# Substitutions in a minibinder against PTS sugar transporter subunit IIA

The target was PTS sugar transporter subunit IIA from Symbiobacterium.

Target sequence: MSIQDLISPETVTLDLKARTPEEAMAELGSLLVKSGAVTDLPTYLQAVKAREALGTTAVGFGVAIPHGKSGAVSRAAVAFGRSRGTVQWESLDGEPVRMVFLIAAPDGAHDLHLKALSQLARLLMHEEVRTKLLAAENPVDVVNALR

Starting binder: SEEDEEAREERIERQLDELLLIVDFLEREAEIIIKETGDEELKKKFLKEIEEQEYDFLDELANQ

All structures and binding outcomes here were computed, not measured.

## Trial 1

L26I+E29Q+T37H+E49N produced a large predicted loss against the starting baseline. In the binder's first helix, E29 had formed a salt bridge with target R51 and a hydrogen bond with target H67, while L26 and T37 lay against target A121 and H110. Glutamine cannot supply that charge, but with no reliable pose the cause remained open.

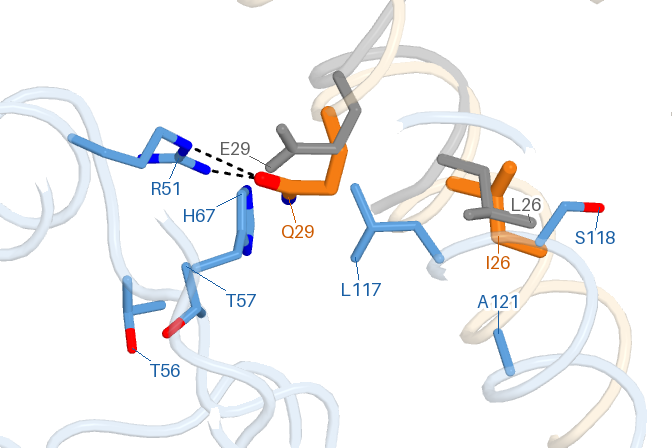
E29Q and L26I near target R51, H67 and A121, with old side chains gray, new ones orange and target residues blue. Only one of the repeated predictions is pictured each time, with dashes for its possible hydrogen bonds; the text goes by what most predictions agree on, which may be fewer bonds.

## Trial 2

I22V+E29D left the modelled interaction essentially unchanged, and the baseline stayed. Both shortened first-helix side chains. Valine lost target V59 but retained F61, A121 and M125. Aspartate preserved the bonds to target R51 and H67, suggesting that a shorter acid could serve here.

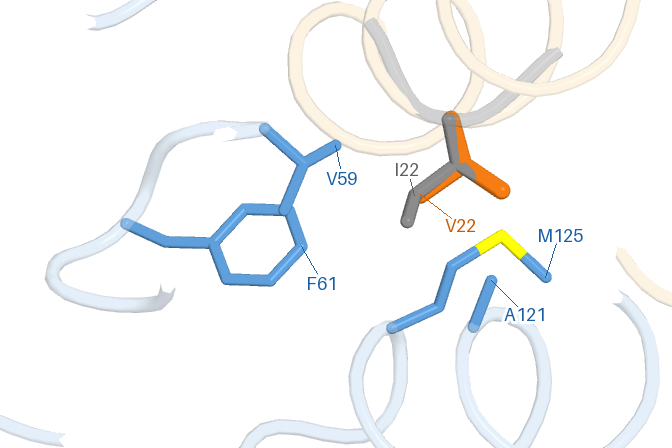
I22V beside target V59, F61, A121 and M125.

## Trial 3

With F46N+E49A, the modelled interaction got weaker. On the second helix, F46 had rested against target L114 and S118; asparagine kept only L114. Binder E49 had been marginal, and alanine made no lasting contact. Reduced hydrophobic cover over the target's leucine was a plausible cause.

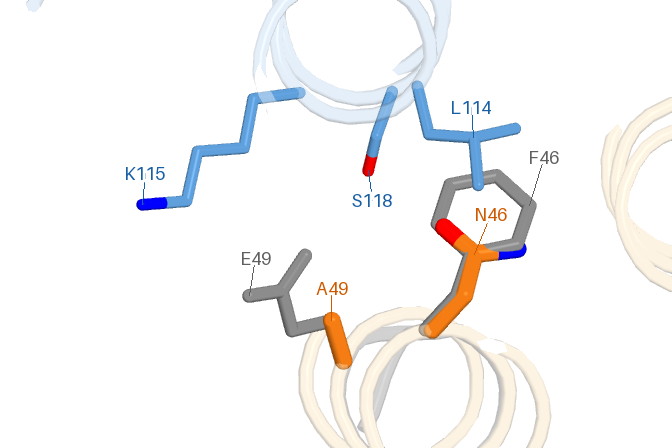
F46N and E49A near target L114, K115 and S118.

## Trial 4

E18A+F46V gave a predicted loss. In the first helix, alanine still touched target F61 but surrendered the salt bridge to R130, although it also removed a like charge near E127. Valine at binder position 46 hardly reached target L114. Either shortening could have been costly.

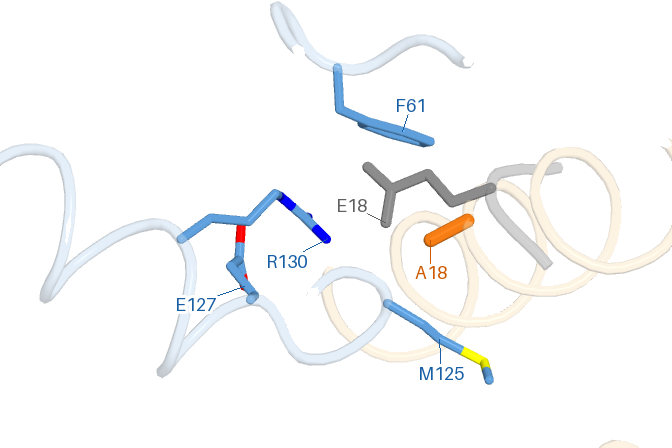
E18A beside target F61, E127 and R130.

## Trial 5

The modelled interaction became far weaker with E29Q+I33W+T37Y+L42N, and no dependable pose emerged. Binder I33, T37 and second-helix L42 had together covered target H110, D111 and L114. Bulky rings may have crowded this patch, while asparagine removed hydrophobic surface and position 29 again lost its charge.

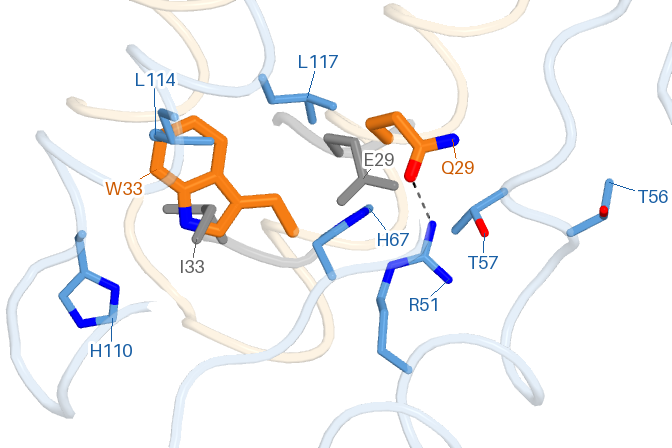
E29Q and I33W near target R51, H67, H110 and L114.

## Trial 6

A large predicted loss followed E29R+K45R. Binder K45, on the second helix, had paired with target D111, and arginine conserved its charge. E29R instead put a positive charge where an acid had faced target R51. Repulsion seemed the likelier explanation, though the binder could not be placed reliably.

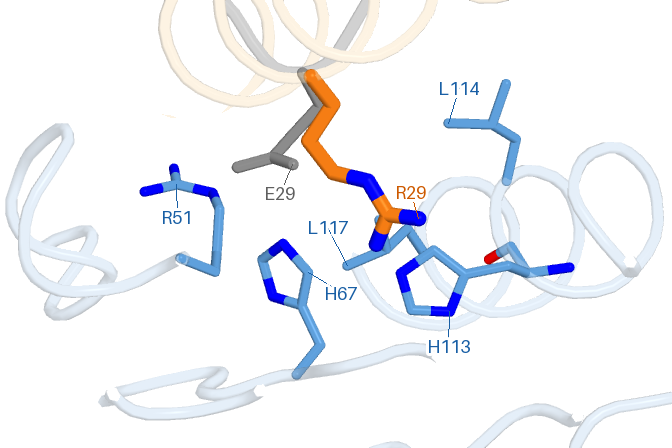
E29R near target R51 and H67, with the variant laid onto the earlier design's pose.

## Trial 7

L21Q+I22D+I32Y+L42K made the modelled interaction much weaker, leaving the pose uncertain. Binder L21 had contacted target L92 and D93, and I32 had contacted target R51 and L54. Charges replaced binder I22 and L42, which had covered hydrophobic target residues including F61 and L114. Burying charge is expensive and may have contributed.

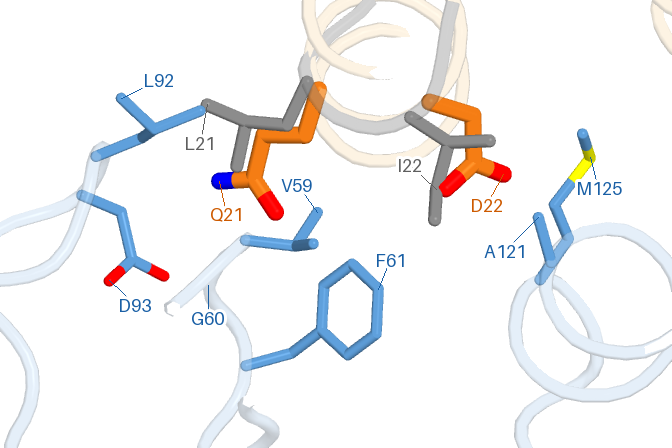
I22D and L21Q near target V59, F61, L92 and M125, with the variant superimposed on the earlier design's pose.

## Trial 8

L19E+D56N brought a predicted loss. First-helix E19 retained the leucine's contact with target M125 and gained a salt bridge to R122. Second-helix N56 lost the aspartate's bridge to that same arginine, and binder E60 lost its hydrogen bond to target H126. The relocated bridge apparently did not compensate.

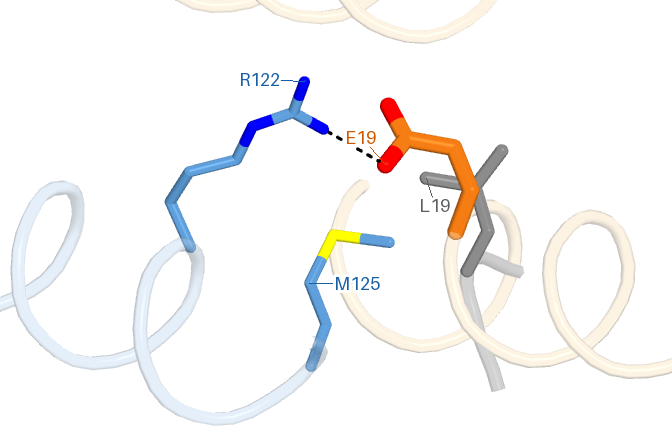
L19E beside target R122 and M125.

## Trial 9

The modelled interaction weakened with R14H+L21W, both in the first helix. Histidine lost the arginine's salt bridge to target E127, consistent with its shorter, mostly neutral side chain. Tryptophan met target L92 and D93 as leucine had, finding no new partners for its bulk.

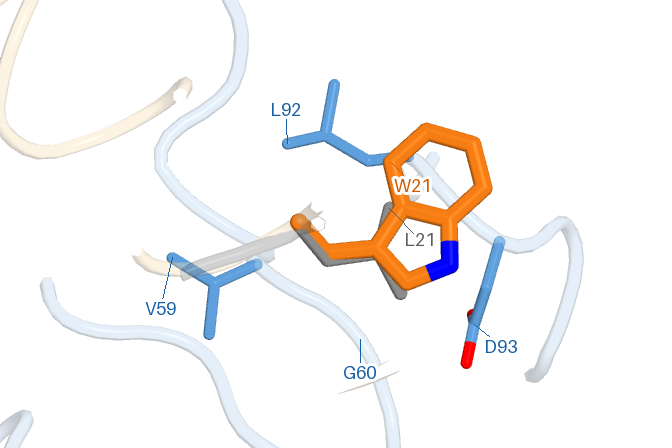
L21W beside target L92 and D93.

## Trial 10

R28T+E49F resulted in a predicted loss. First-helix position 28 stayed peripheral, grazing target R51 instead of L92. Phenylalanine settled against target S118, which glutamate had only brushed, while binder L42 lost target D111. These shifts did not clearly explain the result.

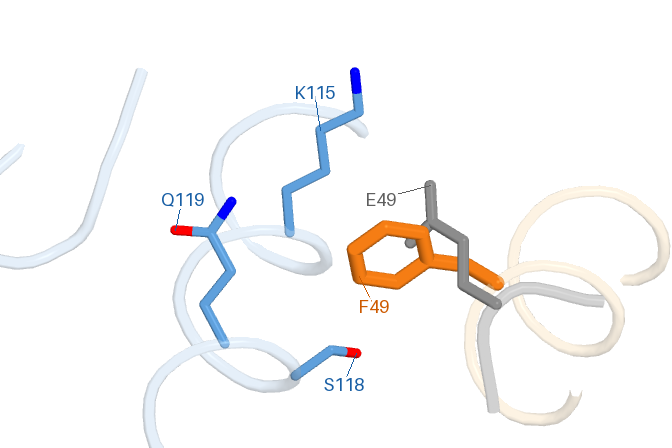
E49F near target K115, S118 and Q119.

## Trial 11

For L26V+E60P, the predicted loss was large and no pose was trustworthy. Binder L26 had touched target A121, and E60, late in the second helix, had hydrogen-bonded to target H126. Valine has less reach and proline disrupts helices, so either might have been responsible.

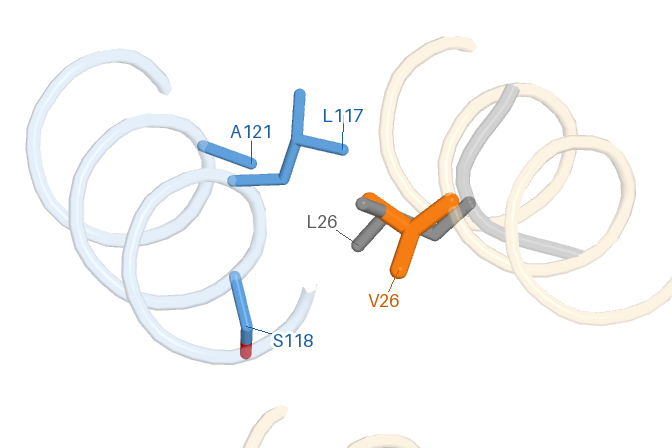
L26V near target L117, S118 and A121.

## Trial 12

F25I+L26F+E29D+E49A left the modelled interaction far weaker, without a credible pose. In the first helix, F25 had nestled among target T57, V59, I65, H67 and L117. Removing its ring, or crowding target A121 with a new one, seemed more suspect than E29D, which had been tolerated earlier.

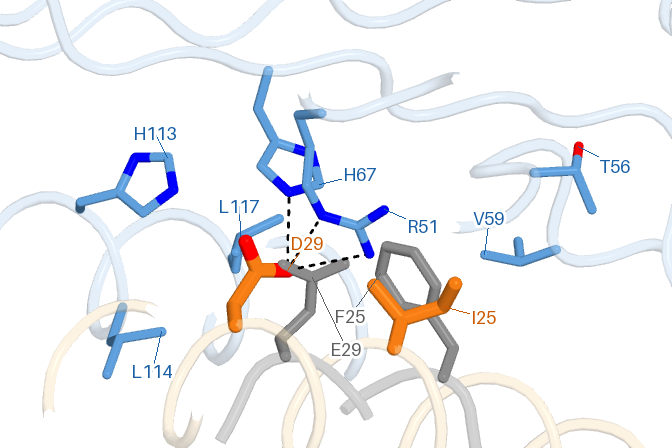
F25I and E29D near target R51, V59, H67 and L117.

## Trial 13

I33T+E60Y delivered a predicted gain and became the baseline. The smaller, more polar threonine maintained contact with target L114. Tyrosine gave up the hydrogen bond to target H126 and only skimmed that residue. The contacts offered no clear reason for the gain.

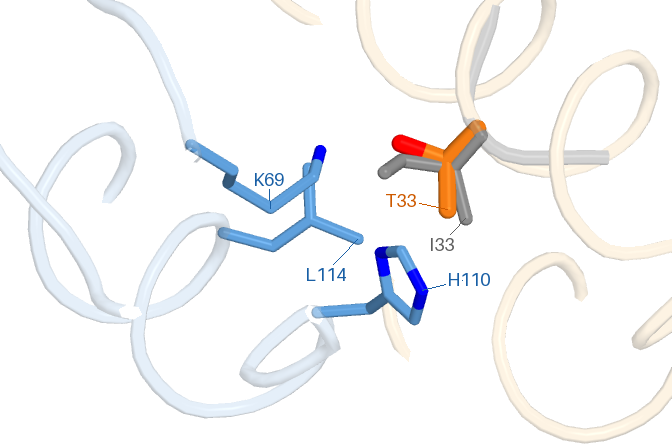
I33T near target K69, H110 and L114.

## Trial 14

With L21N+I22M, the modelled interaction got stronger, and both were carried forward. Asparagine kept target L92 but left D93. Methionine retained target F61, A121 and M125 and reached V59, which isoleucine missed in the current baseline. Its flexible chain may have fitted this hydrophobic patch better. Binder R28 and E49 also gained hydrogen bonds to the target's L54 backbone and S118, respectively, while binder Q53 lost one to S118.

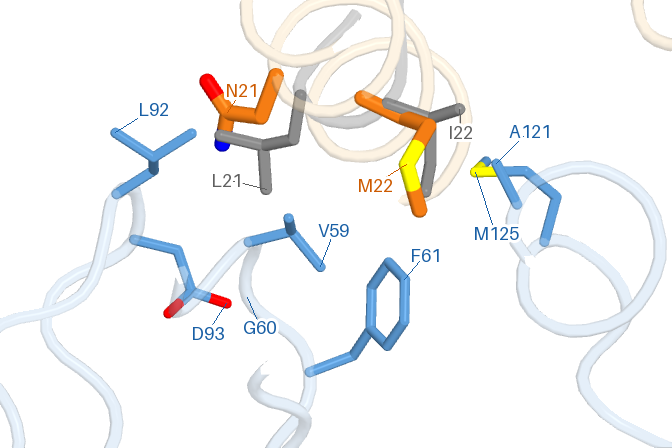
I22M and L21N near target V59, F61, L92, A121 and M125.

## Trial 15

M22V+R28Y+L42Y+F46Y registered a predicted loss against the updated baseline. Valine lost target V59 and A121, and binder Y42 lost target L114. Binder Y28 kept the bond to the target's L54 backbone without a like charge near R51, and binder Y46 added hydrogen bonding to target D111. Poorer hydrophobic packing may have outweighed these additions.

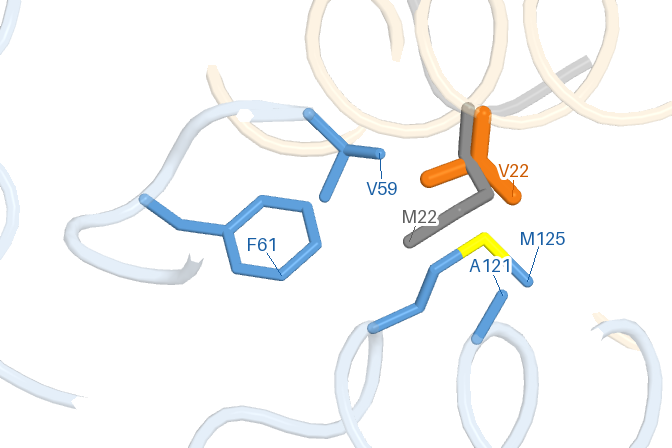
M22V beside target V59, F61, A121 and M125.

## Trial 16

The modelled interaction grew stronger with E29D+E49D+Q53L+Y60E, which became the baseline. Binder D29 preserved its bonds to target R51 and H67 and also packed against R51. On the second helix, positions 49 and 53 relinquished hydrogen bonds to target S118, but L53 reached target A121 while keeping R122. The restored E60 only grazed target H126. Added hydrophobic contact from leucine was a possible contributor, though it was never isolated.

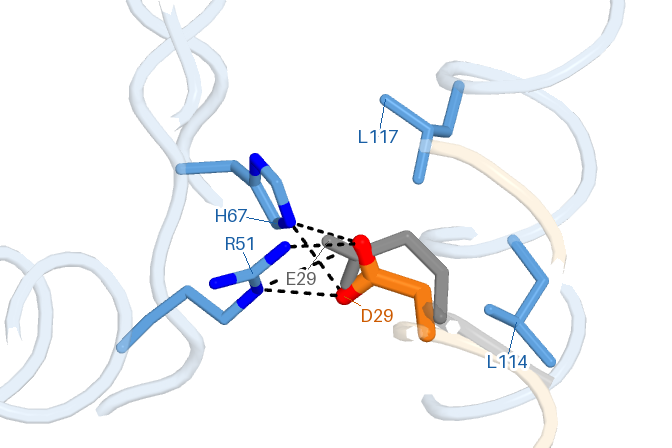
E29D near target R51, H67, L114 and L117.

## Final design

The best design came from trial 16 and carried L21N+I22M+E29D+I33T+E49D+Q53L. It showed a large predicted gain over the start, with a confidently modelled interface.

Final binder: SEEDEEAREERIERQLDELLNMVDFLERDAEITIKETGDEELKKKFLKDIEELEYDFLDELANQ

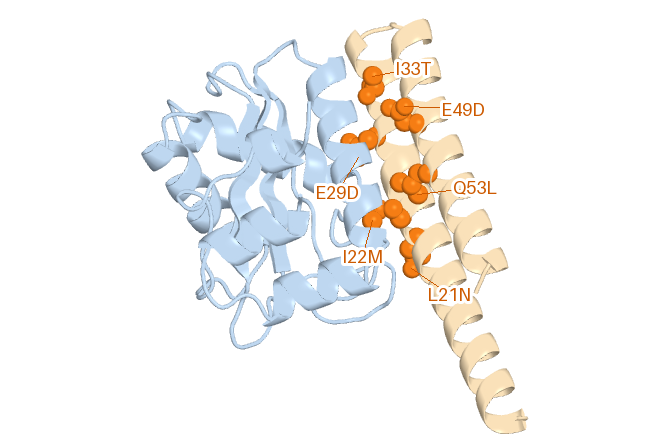
The final complex, with the target pale blue, the binder pale orange and side chains differing from the start as orange spheres.

## What the predictions favor

Because substitutions came in groups, these preferences are inferences. The predictions favor a hydrophobic core: methionine at binder position 22 against target V59, F61, A121 and M125, phenylalanine at 25 against target I65, H67 and L117, and leucines at 26 and 53 by target A121. Binder L42 and F46 suit target L114, while positions 21 and 33 accept small polar residues.

Around this core, they favor an acid at binder position 29, facing target R51 and H67. Binder R14, E18, E36, K45 and D56 supply complementary charges for target E127, R130, K69, D111 and R122, respectively.

Changes to avoid, each associated with predicted losses, include neutralizing or reversing binder position 29, breaking the outer salt bridges, burying charge at 22 or 42, removing the rings at 25 or 46, and placing proline in the second helix.